# Mutating a minibinder against a bacterial HAD family hydrolase

The target, a bacterial HAD family hydrolase: MGYTEQVREFTKACNDELPATPQEMTTEGIAFIRKMVNDEMDELEESKNVTEQADALVDAIYYICDFAVRNGINLDPLFDIVHGANMQKVVDGKVIRRDDGKILKPEGWQDPAPKLNAETARQQNEGSFKA

The starting binder: QPPRPPRRERFLLIQEVGRRALVLVKRLQRESGNPTGLSDADAEAVIEFIKAFMRRHALAKPGDDVDEVARQIYGYHFPSLMQ

Predicted structure:
Amino acid sequence: MGYTEQVREFTKACNDELPATPQEMTTEGIAFIRKMVNDEMDELEESKNVTEQADALVDAIYYICDFAVRNGINLDPLFDIVHGANMQKVVDGKVIRRDDGKILKPEGWQDPAPKLNAETARQQNEGSFKA
Amino acid sequence: QPPRPPRRERFLLIQEVGRRALVLVKRLQRESGNPTGLSDADAEAVIEFIKAFMRRHALAKPGDDVDEVARQIYGYHFPSLMQ
């Protein structure tokens, strides 16, 4: 169970109505999540040990997932798509670099944008989360 | 003035204000016969409810504009009512 599904489990227990499919975020909602994540970054900066630092990072992730849930977006399969694209650049546990130092895209590397578009469309048509 | 709650309690209070505001939204929608929206006046009533909740629970940081943050919370919880 990915982070978005875990957070939804809690958010659903707190609230009776959540979107079943993706919807566009509001300017006000975006401002609020920015404020909340910035608050967690302030806590991170003020943290005195690795445990407090890790806690601040987790809380920021938790807020981001909550915002996604409230807009009917499941980040879990989207994250897998981005991760898969990044891992295509990894051969024998290392990235391959060009002479200019940039990471080489191997033959057959696929830009994640089409898969991201397909997954958001699937969520729109079939629902973002299991019932 | 009550002390600002710890950050984990603040997260729970953000969830709770959304839950209570939804009860108010549903009542206003029923009373107006508009099951999918709110008039501007009714939306302002929900925002005022959120502001009162914020003051009671000290949810604002020093320097926050409480009205502005309440509108942000409204748009966070009710994006479909914004458009």

All structures and binding outcomes here are computed predictions, not laboratory measurements.

## Mutant 1

Do I14V, G18I and L22K strengthen the starting binder's hold on the target?

No, predicted binding gets much weaker, and the starting binder remains the current lead. I14 rests against target F32, while G18 and L22 only graze target N15 and E17, respectively. Valine may shrink a useful hydrophobic contact and isoleucine may crowd the interface, but the mutant cannot be placed reliably enough to tell.

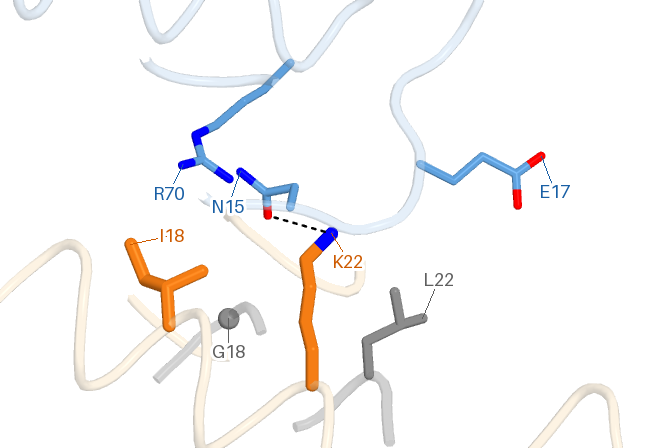
L22K and G18I near target N15, E17 and R70, with old side chains gray, new ones orange and target residues blue. Throughout, dashed lines are the polar contacts of just the one model drawn; only those that persist from model to model count as bonds in the text.

## Mutant 2

True or false: K61R, Q72H and M82S make this a weaker binder.

True, it is predicted to become weaker. In the lead, K61 forms salt bridges with target D39 and D42, Q72 lies against target E28, A31 and F32, and M82 meets target T26 and E28. Arginine keeps the charge, so lost packing is a plausible cause, though the mutant's binding position is uncertain.

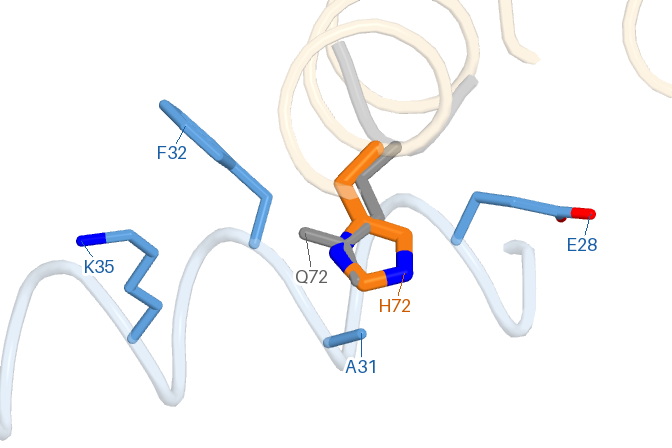
Q72H beside target E28, A31, F32 and K35.

## Mutant 3

Is the binder worse than the current lead after R19I, I73L and H77L?

No, it is predicted to bind far better, and becomes the current lead. On helix 1, I19 packs against target C14, which arginine only brushed. On helix 3, L73 retains the contact with target F32, and L77 hydrogen-bonds to target R70 through its backbone. Binder R10 also gains a salt bridge to target E43. A better hydrophobic fit may contribute, but no single mutation can take the credit.

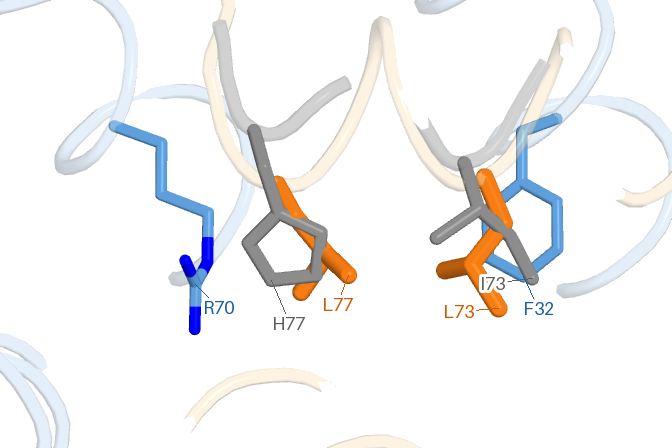
H77L and I73L with target F32 and R70.

## Mutant 4

Do F11L, V69H and S80A tighten the binder's grip?

No, modelled binding gets much weaker. F11 on helix 1 sits among target F10, Y62 and Y63, and the smaller leucine reaches only the tyrosines. A80 cannot make serine's hydrogen bond to target Q23. H69 touches target K35, which loses its salt bridge with binder D64. Any of these losses could matter.

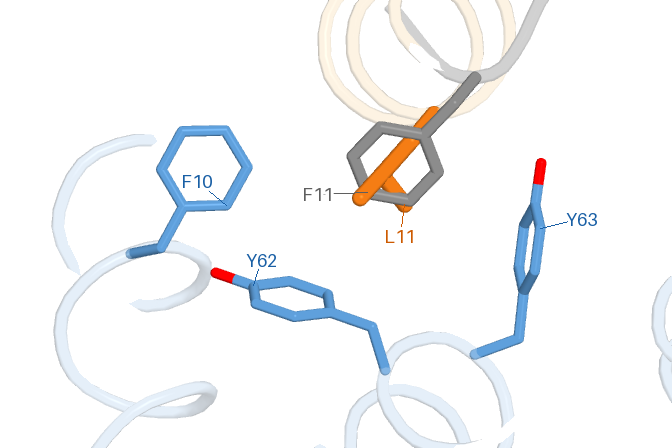
F11L among target F10, Y62 and Y63.

## Mutant 5

True or false: R7A and V23P weaken the binder.

False, it becomes a stronger binder in the prediction, and both mutations join the current lead. On helix 1, A7 gives up arginine's salt bridges to target E40, D55 and D59, keeping only contact with target E43. Binder position 23 has no lasting target contact before or after. Binder R71 now reaches target E28, but the contacts do not readily explain the gain.

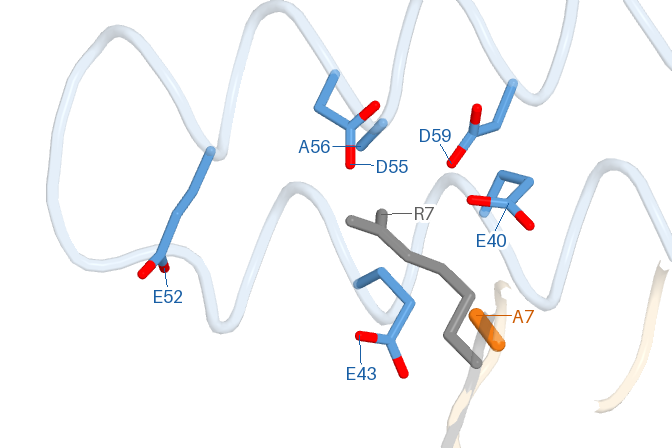
R7A near target E40, E43, D55 and D59.

## Mutant 6

Do F11R and L73F leave the binder worse than the current lead?

Yes, it is expected to bind worse. R11 trades the aromatic cluster for salt bridges with target E40, D55 and D59, while F73 stays on target F32. Binder Q15 loses its hydrogen bonds to target D66 and R70. The new charge pairs apparently fail to repay these losses.

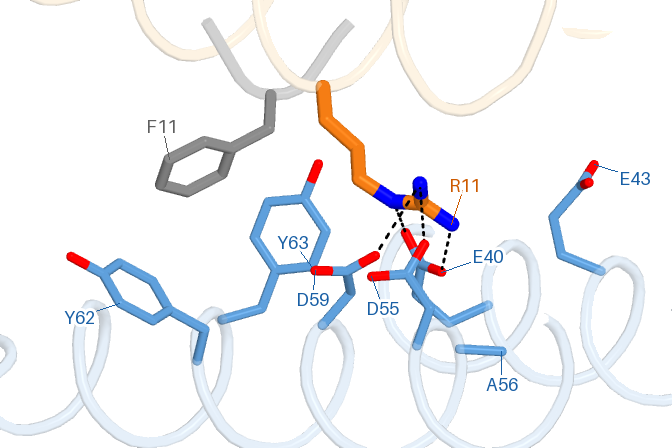
F11R with target E40, D55, D59, Y62 and Y63.

## Mutant 7

Do K61D, L77F and M82F strengthen binding?

No, predicted binding falls sharply. Reversing the charge at loop position 61 replaces salt bridges to target D39 and D42 with one to target K35, and leaves an acid close to target D39. That repulsion is a likely cost. F77 packs against target R70 but loses the backbone hydrogen bond, and F82 keeps methionine's partners.

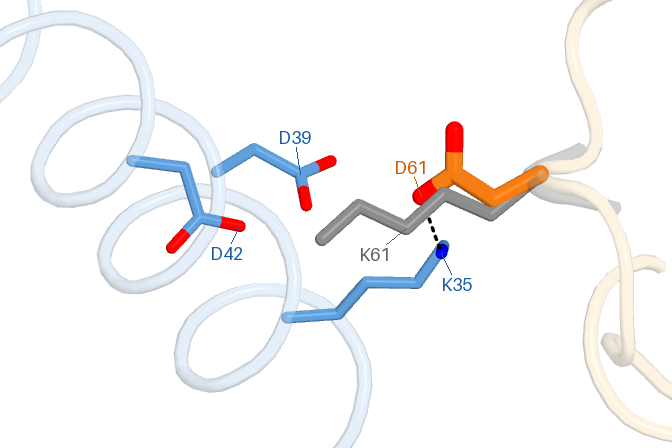
K61D beside target K35, D39 and D42.

## Mutant 8

True or false: Q72M, L73F and M82L give a weaker binder.

True, it is computed to be much weaker. M72 keeps target A31 and F32 but loses target E28, which may prefer a polar neighbour. F73 and L82 keep their predecessors' partners, although binder V69 leaves target F32, perhaps displaced by the larger ring.

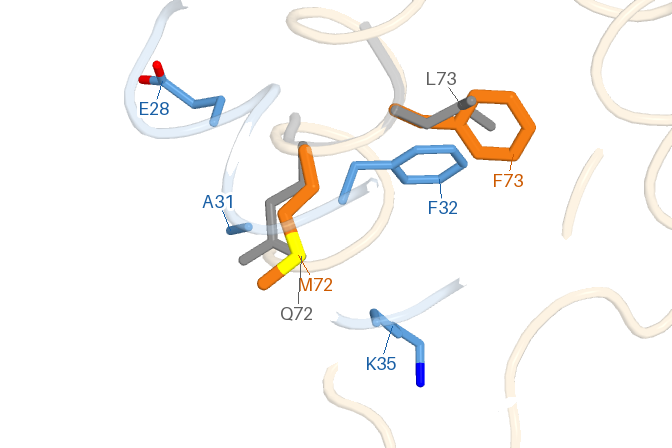
Q72M and L73F near target E28, A31 and F32.

## Mutant 9

Is the binder worse than the current lead after D64Q, Y76M and P79W?

Yes, it is predicted to bind far worse. Neutral Q64 loses the loop's salt bridge to target K35. M76 still meets target F32, F67 and R70, but loses target I33 and tyrosine's hydrogen bond to target D66. W79 shifts its packing from target R70 and N71 to target P19 and Q23. The lost polar bonds may outweigh the new contacts.

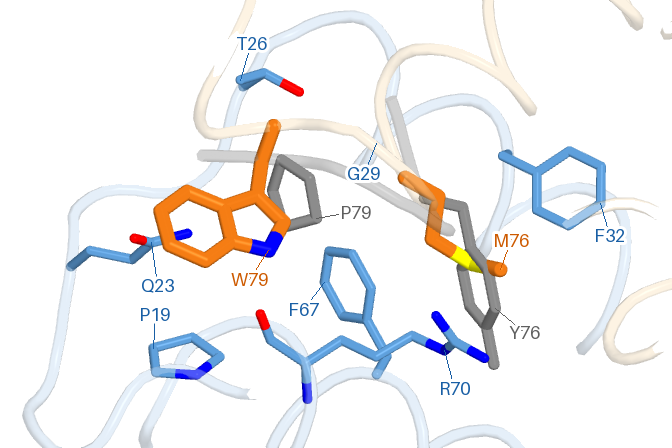
Y76M and P79W with target P19, Q23, F32, F67 and R70.

## Mutant 10

Do Q15E and L77M improve the hold on the target?

No, modelled binding gets much weaker. Q15 on helix 1 hydrogen-bonds to both target D66 and R70. Glutamate forms a salt bridge with the arginine, but cannot donate a hydrogen bond to the aspartate and probably repels it. M77 keeps the backbone bond to target R70 and adds packing there.

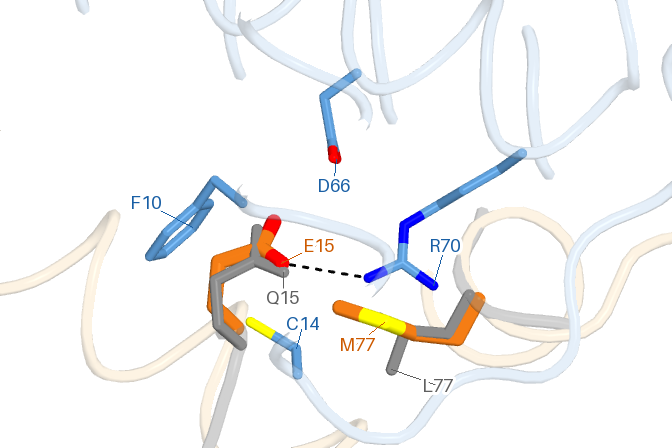
Q15E and L77M near target F10, D66 and R70.

## Mutant 11

True or false: R10S and L77I weaken binding.

True, predicted binding drops. Binder R10 on helix 1 pairs with target D39, whereas the short, neutral serine only skims target Y63. I77 preserves the backbone bond to target R70, so the missing salt bridge is the more evident suspect.

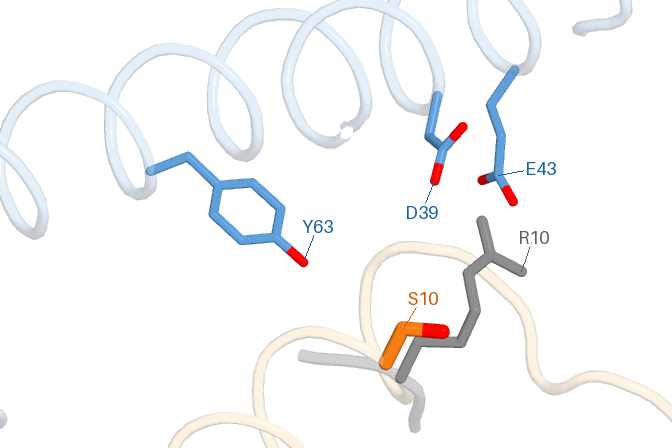
R10S with target D39, E43 and Y63.

## Mutant 12

Is a binder carrying D64E, L73F and G75N worse than the current lead?

Yes, it binds worse in the model. E64 keeps the salt bridge to target K35, F73 remains on target F32, and N75 adds a hydrogen bond to target T26. However, binder F11 loses target F10, and binder Q15 loses its bonds to target D66 and R70. Added bulk on helix 3 may unsettle helix 1.

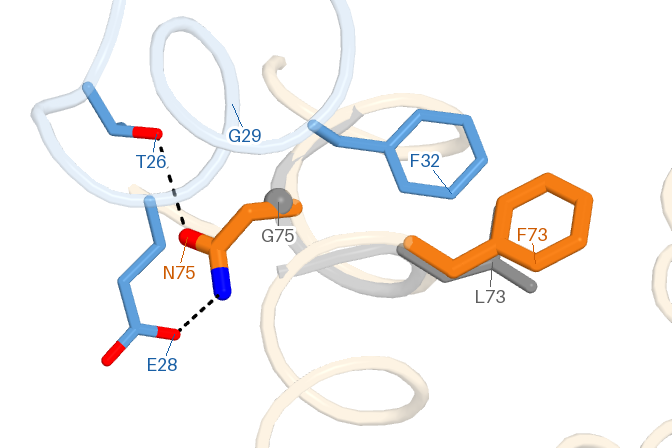
G75N and L73F beside target T26, E28, G29 and F32.

## Mutant 13

Do A7V and V69H strengthen the interaction?

No, binding is expected to weaken. V7 touches target E40 as well as E43, and H69 keeps valine's partners, target F32 and K35. These local contacts do not explain the decline, though binder K26 also loses its salt bridge to target E17.

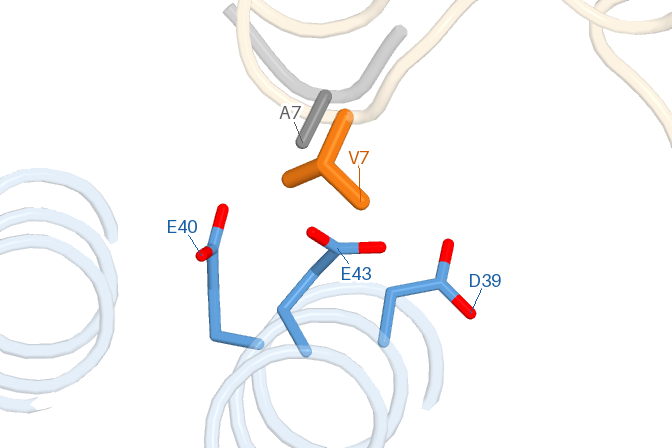
A7V near target D39, E40 and E43.

## Mutant 14

True or false: Q15H and Q72M make the binder weaker.

True, it is predicted to be weaker. H15 keeps a hydrogen bond to target D66 and gains contact with target C14, but no longer bonds to target R70. M72 again loses target E28. Glutamine's flexible, polar side chain may suit both sites better.

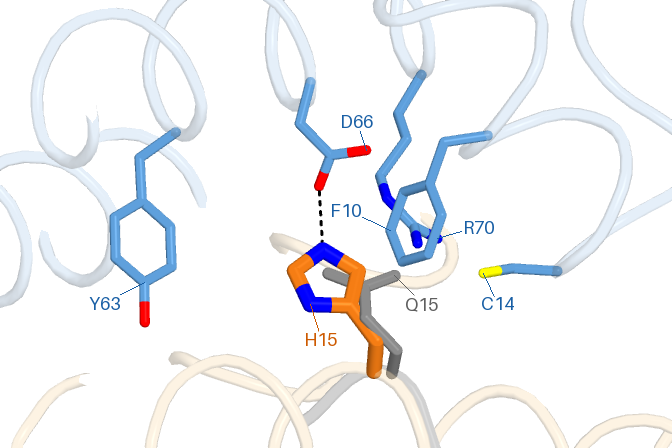
Q15H with target F10, C14, D66 and R70.

## Mutant 15

Is the binder worse than the current lead after R4Y and Y76L?

Yes, its computed binding is worse. In the N-terminal loop, Y4 replaces a salt bridge to target D39 with a hydrogen bond and packing. L76, like methionine earlier, loses target I33 and the bond to target D66, suggesting that hydrophobicity alone cannot replace tyrosine.

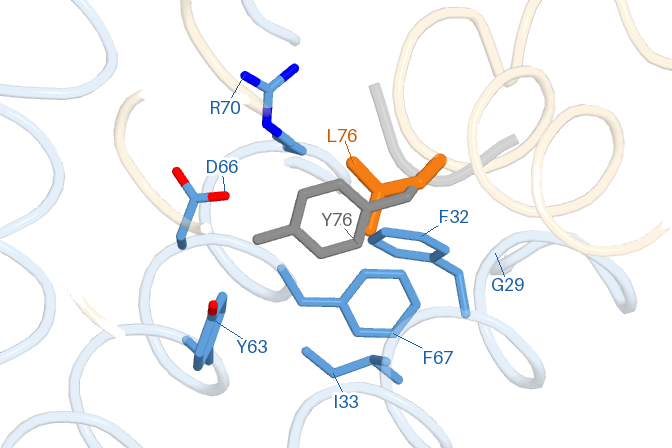
Y76L among target F32, I33, D66, F67 and R70.

## Mutant 16

Do A7R, I14L and K61G give a firmer hold?

No, predicted binding gets much weaker. R7 forms salt bridges with target E40 and E43, and L14 keeps target F32 and Y63. G61, however, abandons target D39 and D42, and binder R10 also loses target D39. Losing these charge pairs probably outweighs the new ones.

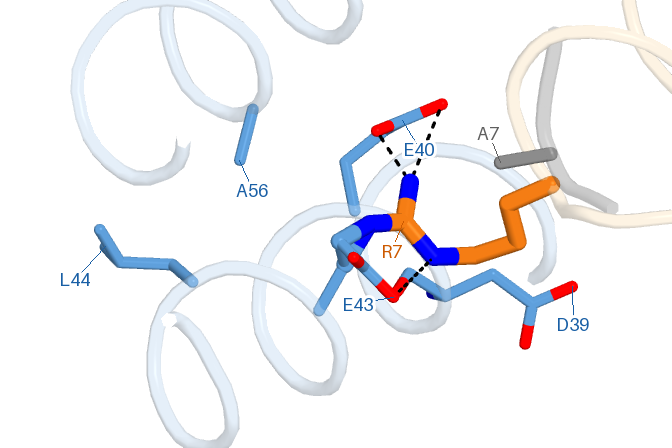
A7R beside target D39, E40 and E43.

## Mutant 17

True or false: R8Q, I19V and K26F weaken the binder.

True, it becomes far weaker in the model. Along helix 1, Q8 reduces a salt bridge with target D55 to a hydrogen bond, V19 still meets target C14, and F26 loses lysine's salt bridges to target D16 and E17. Removing positive charge opposite these acids is the likeliest explanation.

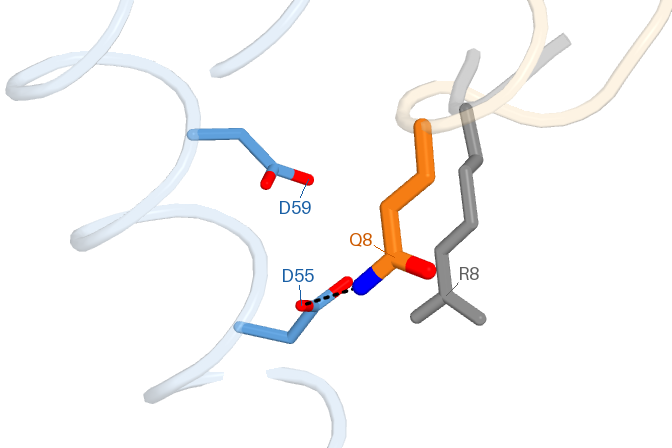
R8Q with target D55 and D59.

## What the target wants

The best design is mutant 5, which carries R7A, R19I, V23P, I73L and H77L and is predicted to bind far better than the start, with a confidently modelled interface.

Its sequence: QPPRPPARERFLLIQEVGIRALPLVKRLQRESGNPTGLSDADAEAVIEFIKAFMRRHALAKPGDDVDEVARQLYGYLFPSLMQ

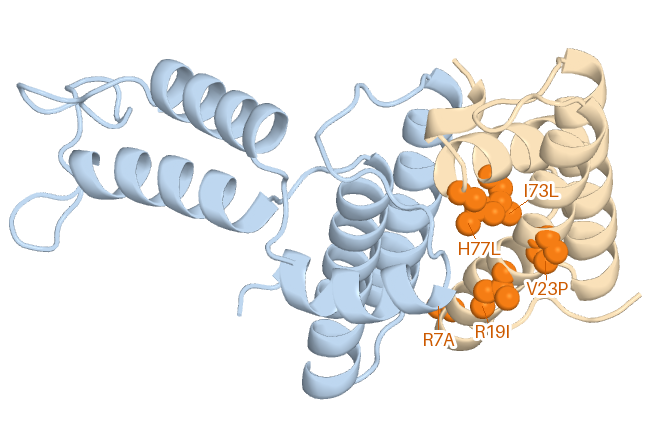
The final complex, with the target pale blue, the binder pale orange and side chains that differ from the start as orange spheres.

Because mutations came in groups, individual preferences are inferences. The predictions favor a hydrophobic centre: aromatic F11 against target F10, Y62 and Y63, aliphatic I14 and L73 on target F32, and I19 on target C14. They also favor neutral polar groups, with Q15 bonding to target D66 and R70, Y76 combining ring packing with a bond to target D66, and Q72 beside target E28.

Around that centre, they favor complementary charges: binder R4, R10 and K61 at target D39, R8 at target D55, K26 at target D16 and E17, and D64 at target K35. Binder position 7 is an exception, where a small alanine appears sufficient.

The predictions argue against placing acids beside target D39 or D66, removing the rings of binder F11 or Y76, and using phenylalanine at binder position 73, which appears only in weaker mutants.